Nanobody variants against a bacterial DNA repair protein

The target is a bacterial protein containing a methylated-DNA-[protein]-cysteine S-methyltransferase DNA binding domain. Its site is a patch of loops and helical segments that mixes hydrophobic and charged side chains.

Target sequence: MAPDRHQAIIDAIRDIPEGFVRTYGDVSPGAPRLSARLLATGQVPDGLPWWRVVRADGSLAVGEEQRQRLWAEGVPFKGNKVDLEIARIPHEP

Starting nanobody (VHH): QLQLVESGGGLVQAGGSMRLSCAASRNIATYLIGWHRQAPGKQRELVAKIYEETTGYADSVKGRFTISRDNTKNTVYLQMNSLKVEDTAVYYCAAFKYRGSEAYWGQGTQVTVSS

Structure prediction before any mutation:
Amino acid sequence: MAPDRHQAIIDAIRDIPEGFVRTYGDVSPGAPRLSARLLATGQVPDGLPWWRVVRADGSLAVGEEQRQRLWAEGVPFKGNKVDLEIARIPHEP
Amino acid sequence: QLQLVESGGGLVQAGGSMRLSCAASRNIATYLIGWHRQAPGKQRELVAKIYEETTGYADSVKGRFTISRDNTKNTVYLQMNSLKVEDTAVYYCAAFKYRGSEAYWGQGTQVTVSS
């Protein structure tokens, strides 16, 4: 796999503003499990805002720590899921 | 480098209306713009966003608040109707570069809704 693909995922995560989220598919179009693997295995720079990446339905893969970080940034929730209608930043071309 | 200045806040009776303005020091057509609010003792929350022609609202304000922009004036507006006491907060506009990590915040404008 070309290094540019991993860097593109990292850049798409880094560019998520405070108070917003992207889905795993938003940061890795066509390969959402790749971004999940990069985050889970720590193949990302220190300080990357990993908590701003959520599942396609707004649910949280990491649980309470992720929810607390998003809540502190003002991300709106509907029940246990992020309100993607307002909080999601779509994939950039 | 981008300056944002909110205005239009003040005291209003419940059920009333108010329009906030967010004036930018340069063109913001390519920015994602959000209106956020922070009530005393609460976390800041995003209530409305606009990017190009796409808008979004928090459930607590849907049907009552409308975000719009006038790119010829580099200004974003928040029209707030049917105001409730729970809308009392400092309202901030923020601009985010859709590509990149640049984020700019205004200093806020106080909105107080009295019963």

Numbering is sequential along each chain, with no antibody scheme applied. At the start, binder L32, L46, K49 and F96 gather around target F20, with L46 and K49 also meeting target I86. Binder R44, D59, K62 and R99 form salt bridges with target E18, K78, E85 and E92, respectively. All structures and binding outcomes here are computed, not measured.

1. If we introduce R99->H, predicted binding holds about steady. This CDR3 arginine lies against target E92 and forms a salt bridge with it. Histidine keeps the packing and hydrogen-bonds to target D15 and E92, which may offset the lost charge pair. The starting design remains the running best.

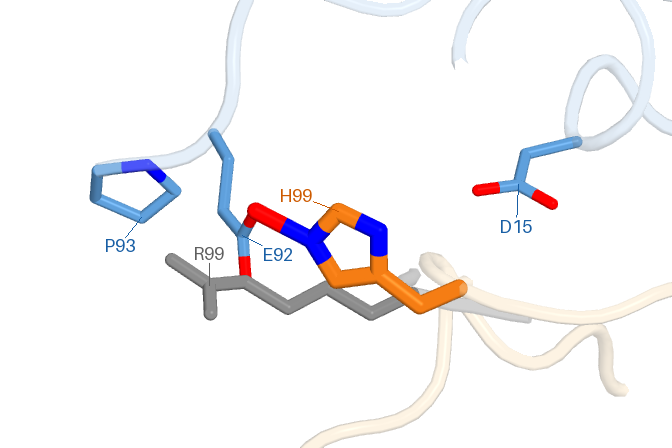
R99->H, with the old side chain in gray, the new one in orange, and target D15, E92 and P93 in blue. Throughout, dashed lines are the polar contacts of just the one model drawn; the discussion ignores those that don't recur across predictions.

2. If the binder is changed by F96->R, it is expected to bind less strongly. In CDR3, F96 rests on target P17 and F20, while the arginine variant cannot be placed reliably. A charged group probably suits this hydrophobic patch poorly, and F96 stays.

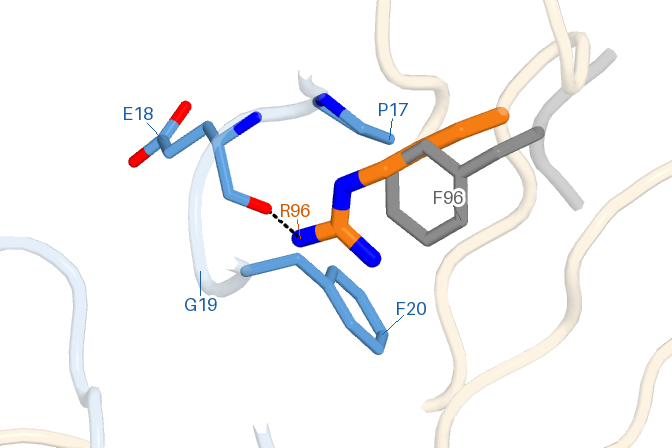
F96->R beside target P17, E18, G19 and F20.

3. In this binder, F96->L + R99->W reduces predicted binding. The pair replaces both the ring on target P17 and F20 and the charge facing target E92. With no dependable model of the new contacts, neither change can be singled out, and both are dropped.

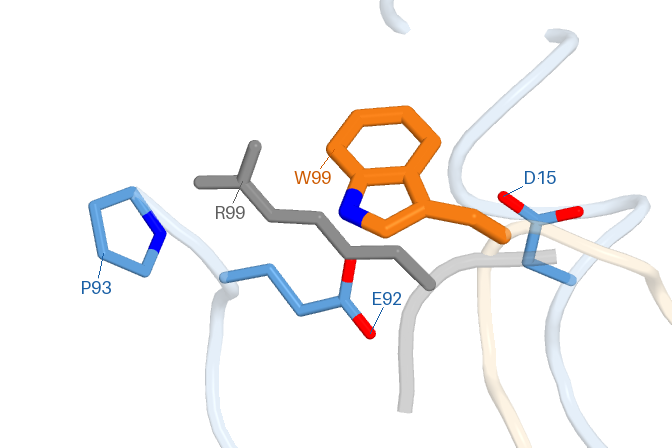
R99->W, overlaid on the earlier design's pose, near target D15, E92 and P93.

4. On this prediction, Y98->L would make binding much stronger. The CDR3 tyrosine contacts target I89 and E92 and hydrogen-bonds to the backbone of P90. Leucine gives these up to settle against target P17, suggesting that a nonpolar contact on that side is worth more. This variant becomes the running best.

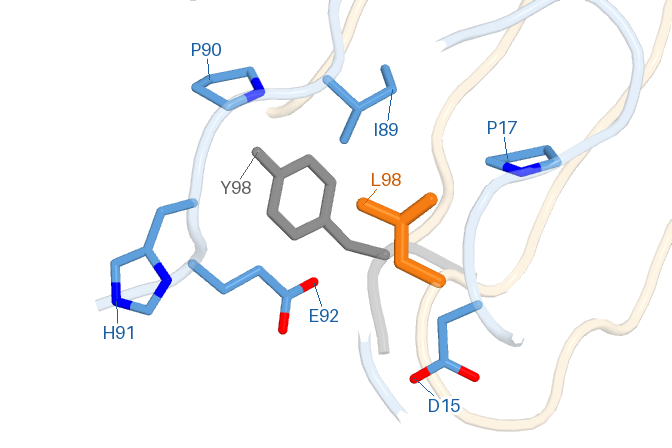
Y98->L among target D15, P17, I89, P90 and E92.

5. With L32->G + Y57->N, we see much looser modelled binding. Glycine removes the CDR1 side chain that meets target F20, and binder L98 leaves target P17, although binder F96 gains target I89. Position 57 in CDR2 only grazes target I86 either way. Lost hydrophobic cover is a plausible cause, but the changes are not tested apart. Neither is kept.

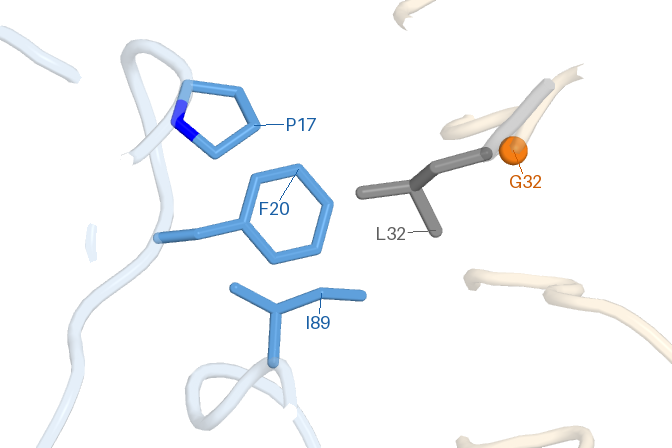
L32->G near target P17, F20 and I89.

6. Given L32->F + Y57->W, the binder is predicted to hold the target far less strongly. F32 reaches target I89 as well as F20, and W57 still only brushes target I86. Elsewhere, binder L98 loses target P17, and binder S101 loses its hydrogen bond to the backbone of target R14. The added bulk may displace CDR3, and the running best stands.

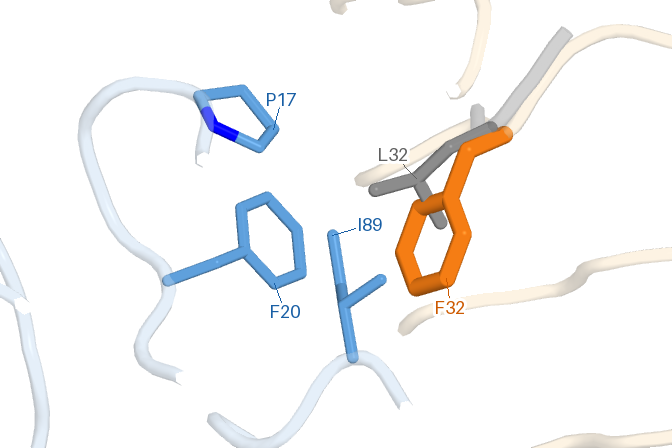
L32->F near target P17, F20 and I89.

7. G100->S boosts computed binding. The glycine backbone in CDR3 hydrogen-bonds to target D15, whereas serine hardly meets it. The backbone of binder R99 takes over that bond, and binder S101 releases target R14. The benefit may therefore come from loop shape more than from a serine contact. S100 joins L98 in the running best.

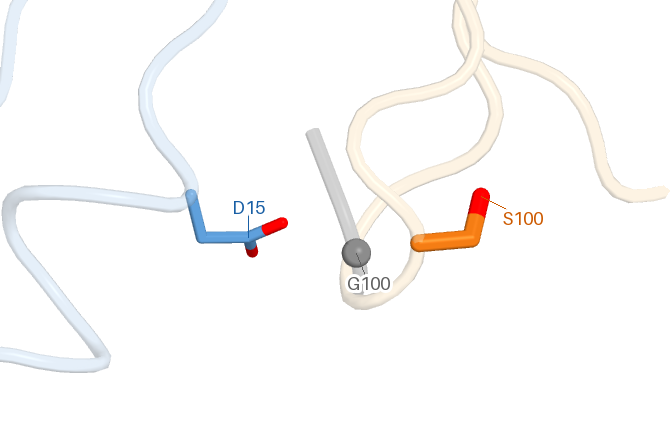
G100->S beside target D15.

8. On this prediction, L98->Y would make binding much weaker. Tyrosine leaves target D15 and P17 for I89 and P93, hydrogen-bonding to target R22 and the P90 backbone. Its neighbor R99 loses hydrogen bonds to target D15 and P93. The tyrosine's new contacts apparently cost the loop a better arrangement, so L98 stays.

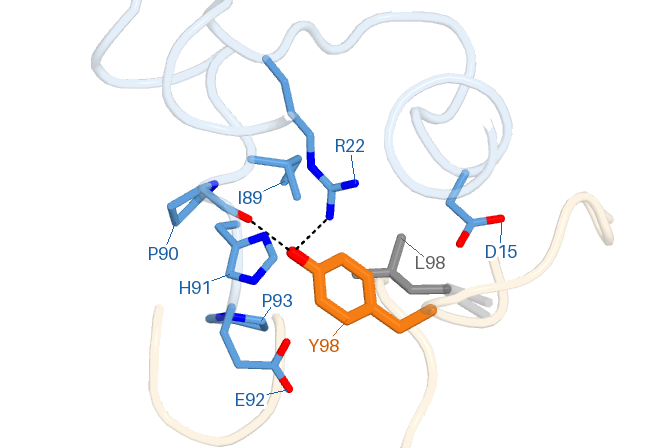
L98->Y among target D15, R22, I89, P90 and P93.

9. If we introduce K49->I, predicted binding is far looser. Both side chains at this CDR2 position pack against target F20 and I86, but only lysine can donate hydrogen bonds to the backbone of target I86 and R88. Their loss probably matters, and binder L46, L98 and R99 also shed contacts. K49 is retained.

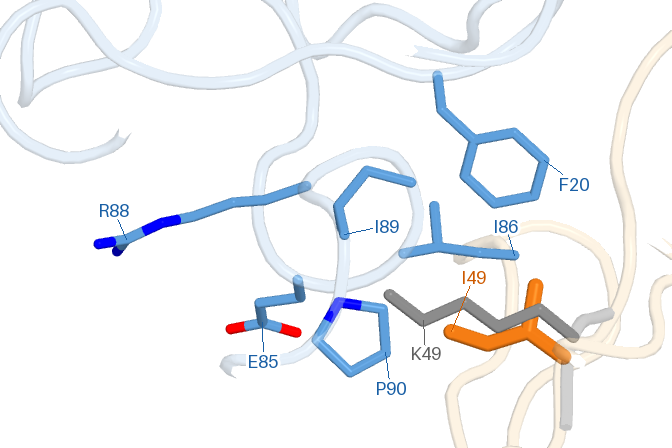
K49->I with target F20, E85, I86, R88 and P90.

10. Changed by F96->Y, the binder is expected to bind less strongly. The ring still sits on target P17 and F20, but binder R44 loses its salt bridge to target E18, L46 loses target P76, and K49 loses target F20. Accommodating the hydroxyl may shift the wider interface. F96 is kept.

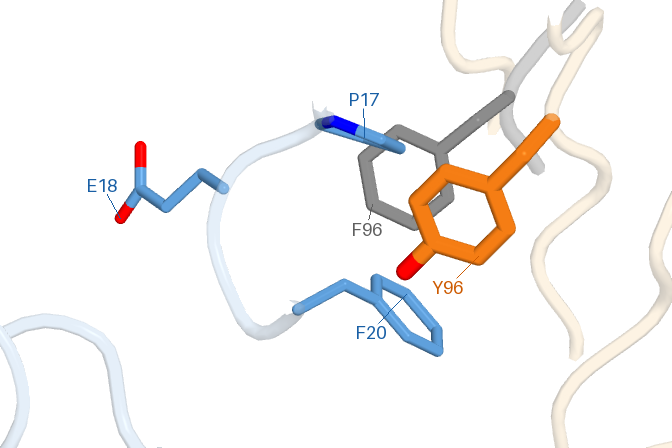
F96->Y beside target P17, E18 and F20.

11. In this binder, L98->F + S101->T leaves predicted binding about the same. F98 keeps target D15 and exchanges P17 for I89, while neither residue at 101 makes a lasting contact. Position 98 thus seems to accept a ring without a hydroxyl, at least alongside T101. The pair is not carried forward.

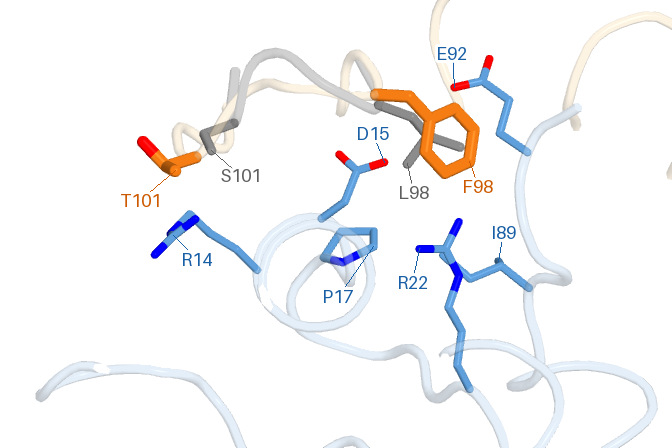
L98->F + S101->T with target R14, D15, P17, R22, I89 and E92.

12. As modelled, A58->M would make binding little different. Alanine and methionine at this CDR2 position both skim target D83 and I86, so the longer side chain appears to find nothing more to grip. A58 remains.

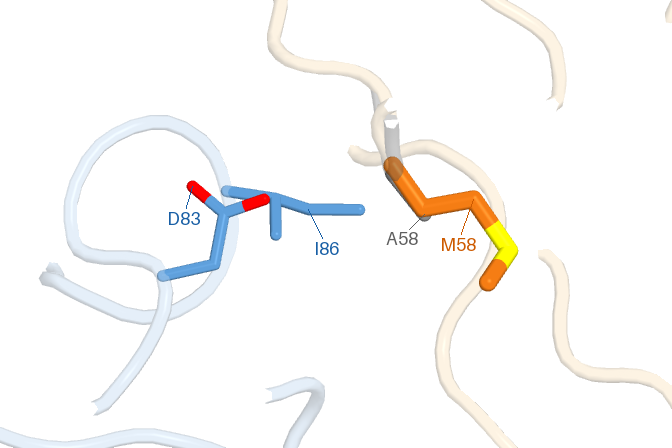
A58->M near target D83 and I86.

13. With G56->Y, we see much looser predicted binding. This CDR2 glycine lies at the edge of contact with target E85 and I86, and the tyrosine variant has no reliable placement. A large ring may simply not fit, though no contacts are available to confirm that. G56 stays.

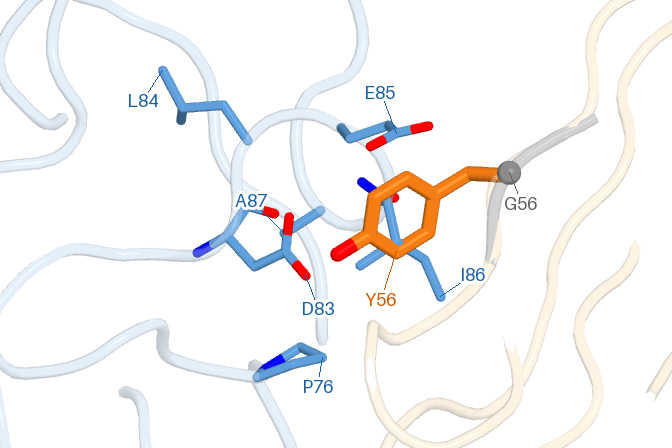
G56->Y, overlaid on the earlier design's pose, near target P76, D83, E85 and I86.

14. If the binder is changed by E52->Y + Y57->V, it is predicted to bind more strongly. In CDR2, E52 has no stable partner, whereas Y52 lies against target P93; position 57 remains marginal. Binder K49 and T54 gain target P90, and K49 adds a hydrogen bond to the target E85 backbone, while binder D59 loses its salt bridge to target K78. Better packing along the prolines may explain the gain, and both changes enter the running best.

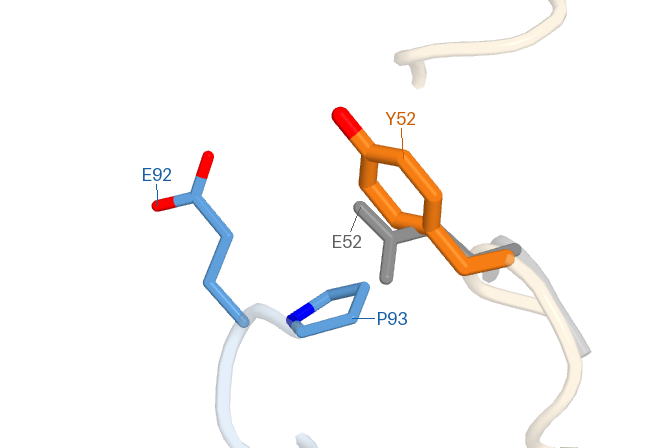
E52->Y beside target E92 and P93.

15. Y52->V reduces computed binding. Valine still touches target P93, so the contacts alone do not explain the drop. An aromatic face may cover proline better than a short branched side chain does. Y52 is retained.

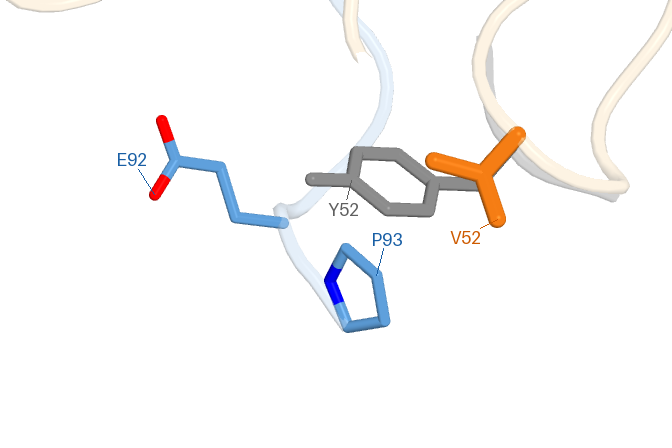
Y52->V beside target E92 and P93.

16. On this prediction, G56->A would make little difference to binding. The added methyl group packs against target E85 and I86, while binder D59 loses its backbone hydrogen bond to target D83. These effects may cancel, and the change is not adopted.

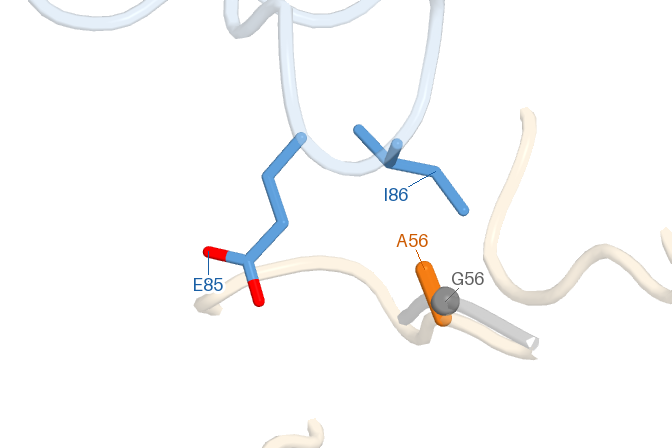
G56->A beside target E85 and I86.

The best design overall is variant 14, which carries E52->Y + Y57->V + Y98->L + G100->S. It is predicted to bind far better than the start, and its interface is modelled with confidence.

Final sequence: QLQLVESGGGLVQAGGSMRLSCAASRNIATYLIGWHRQAPGKQRELVAKIYYETTGVADSVKGRFTISRDNTKNTVYLQMNSLKVEDTAVYYCAAFKLRSSEAYWGQGTQVTVSS

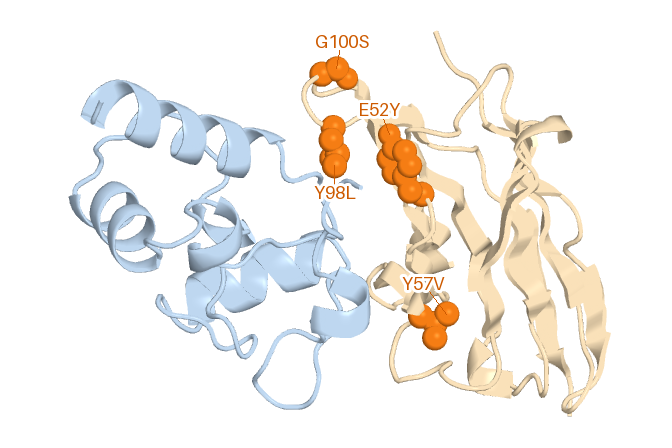
The final complex, with the target in pale blue, the binder in pale orange, and side chains that differ from the start as orange spheres.

Against this target, the predictions favor hydrophobic cover of target F20 by binder L32, L46 and F96, together with a lysine at 49 that both packs there and hydrogen-bonds to the backbone of target E85, I86 and R88. In CDR3 they favor a nonpolar residue at 98, with leucine lying against target D15 and P17, and serine at 100. In CDR2 they favor tyrosine at 52 against target P93. Binder R44, K62 and R99 supply salt bridges to target E18, E85 and E92, although histidine does about as well at 99 in the starting design.

The predictions disfavor arginine or tyrosine at 96, tyrosine at 98 or 56, isoleucine at 49 and valine at 52. They also disfavor shrinking or enlarging positions 32 and 57 together, while alanine at 56 and methionine at 58 are tolerated without gain. Several variants with weaker predicted binding keep or add local contacts while losing others farther away, so each change is best judged across the whole interface.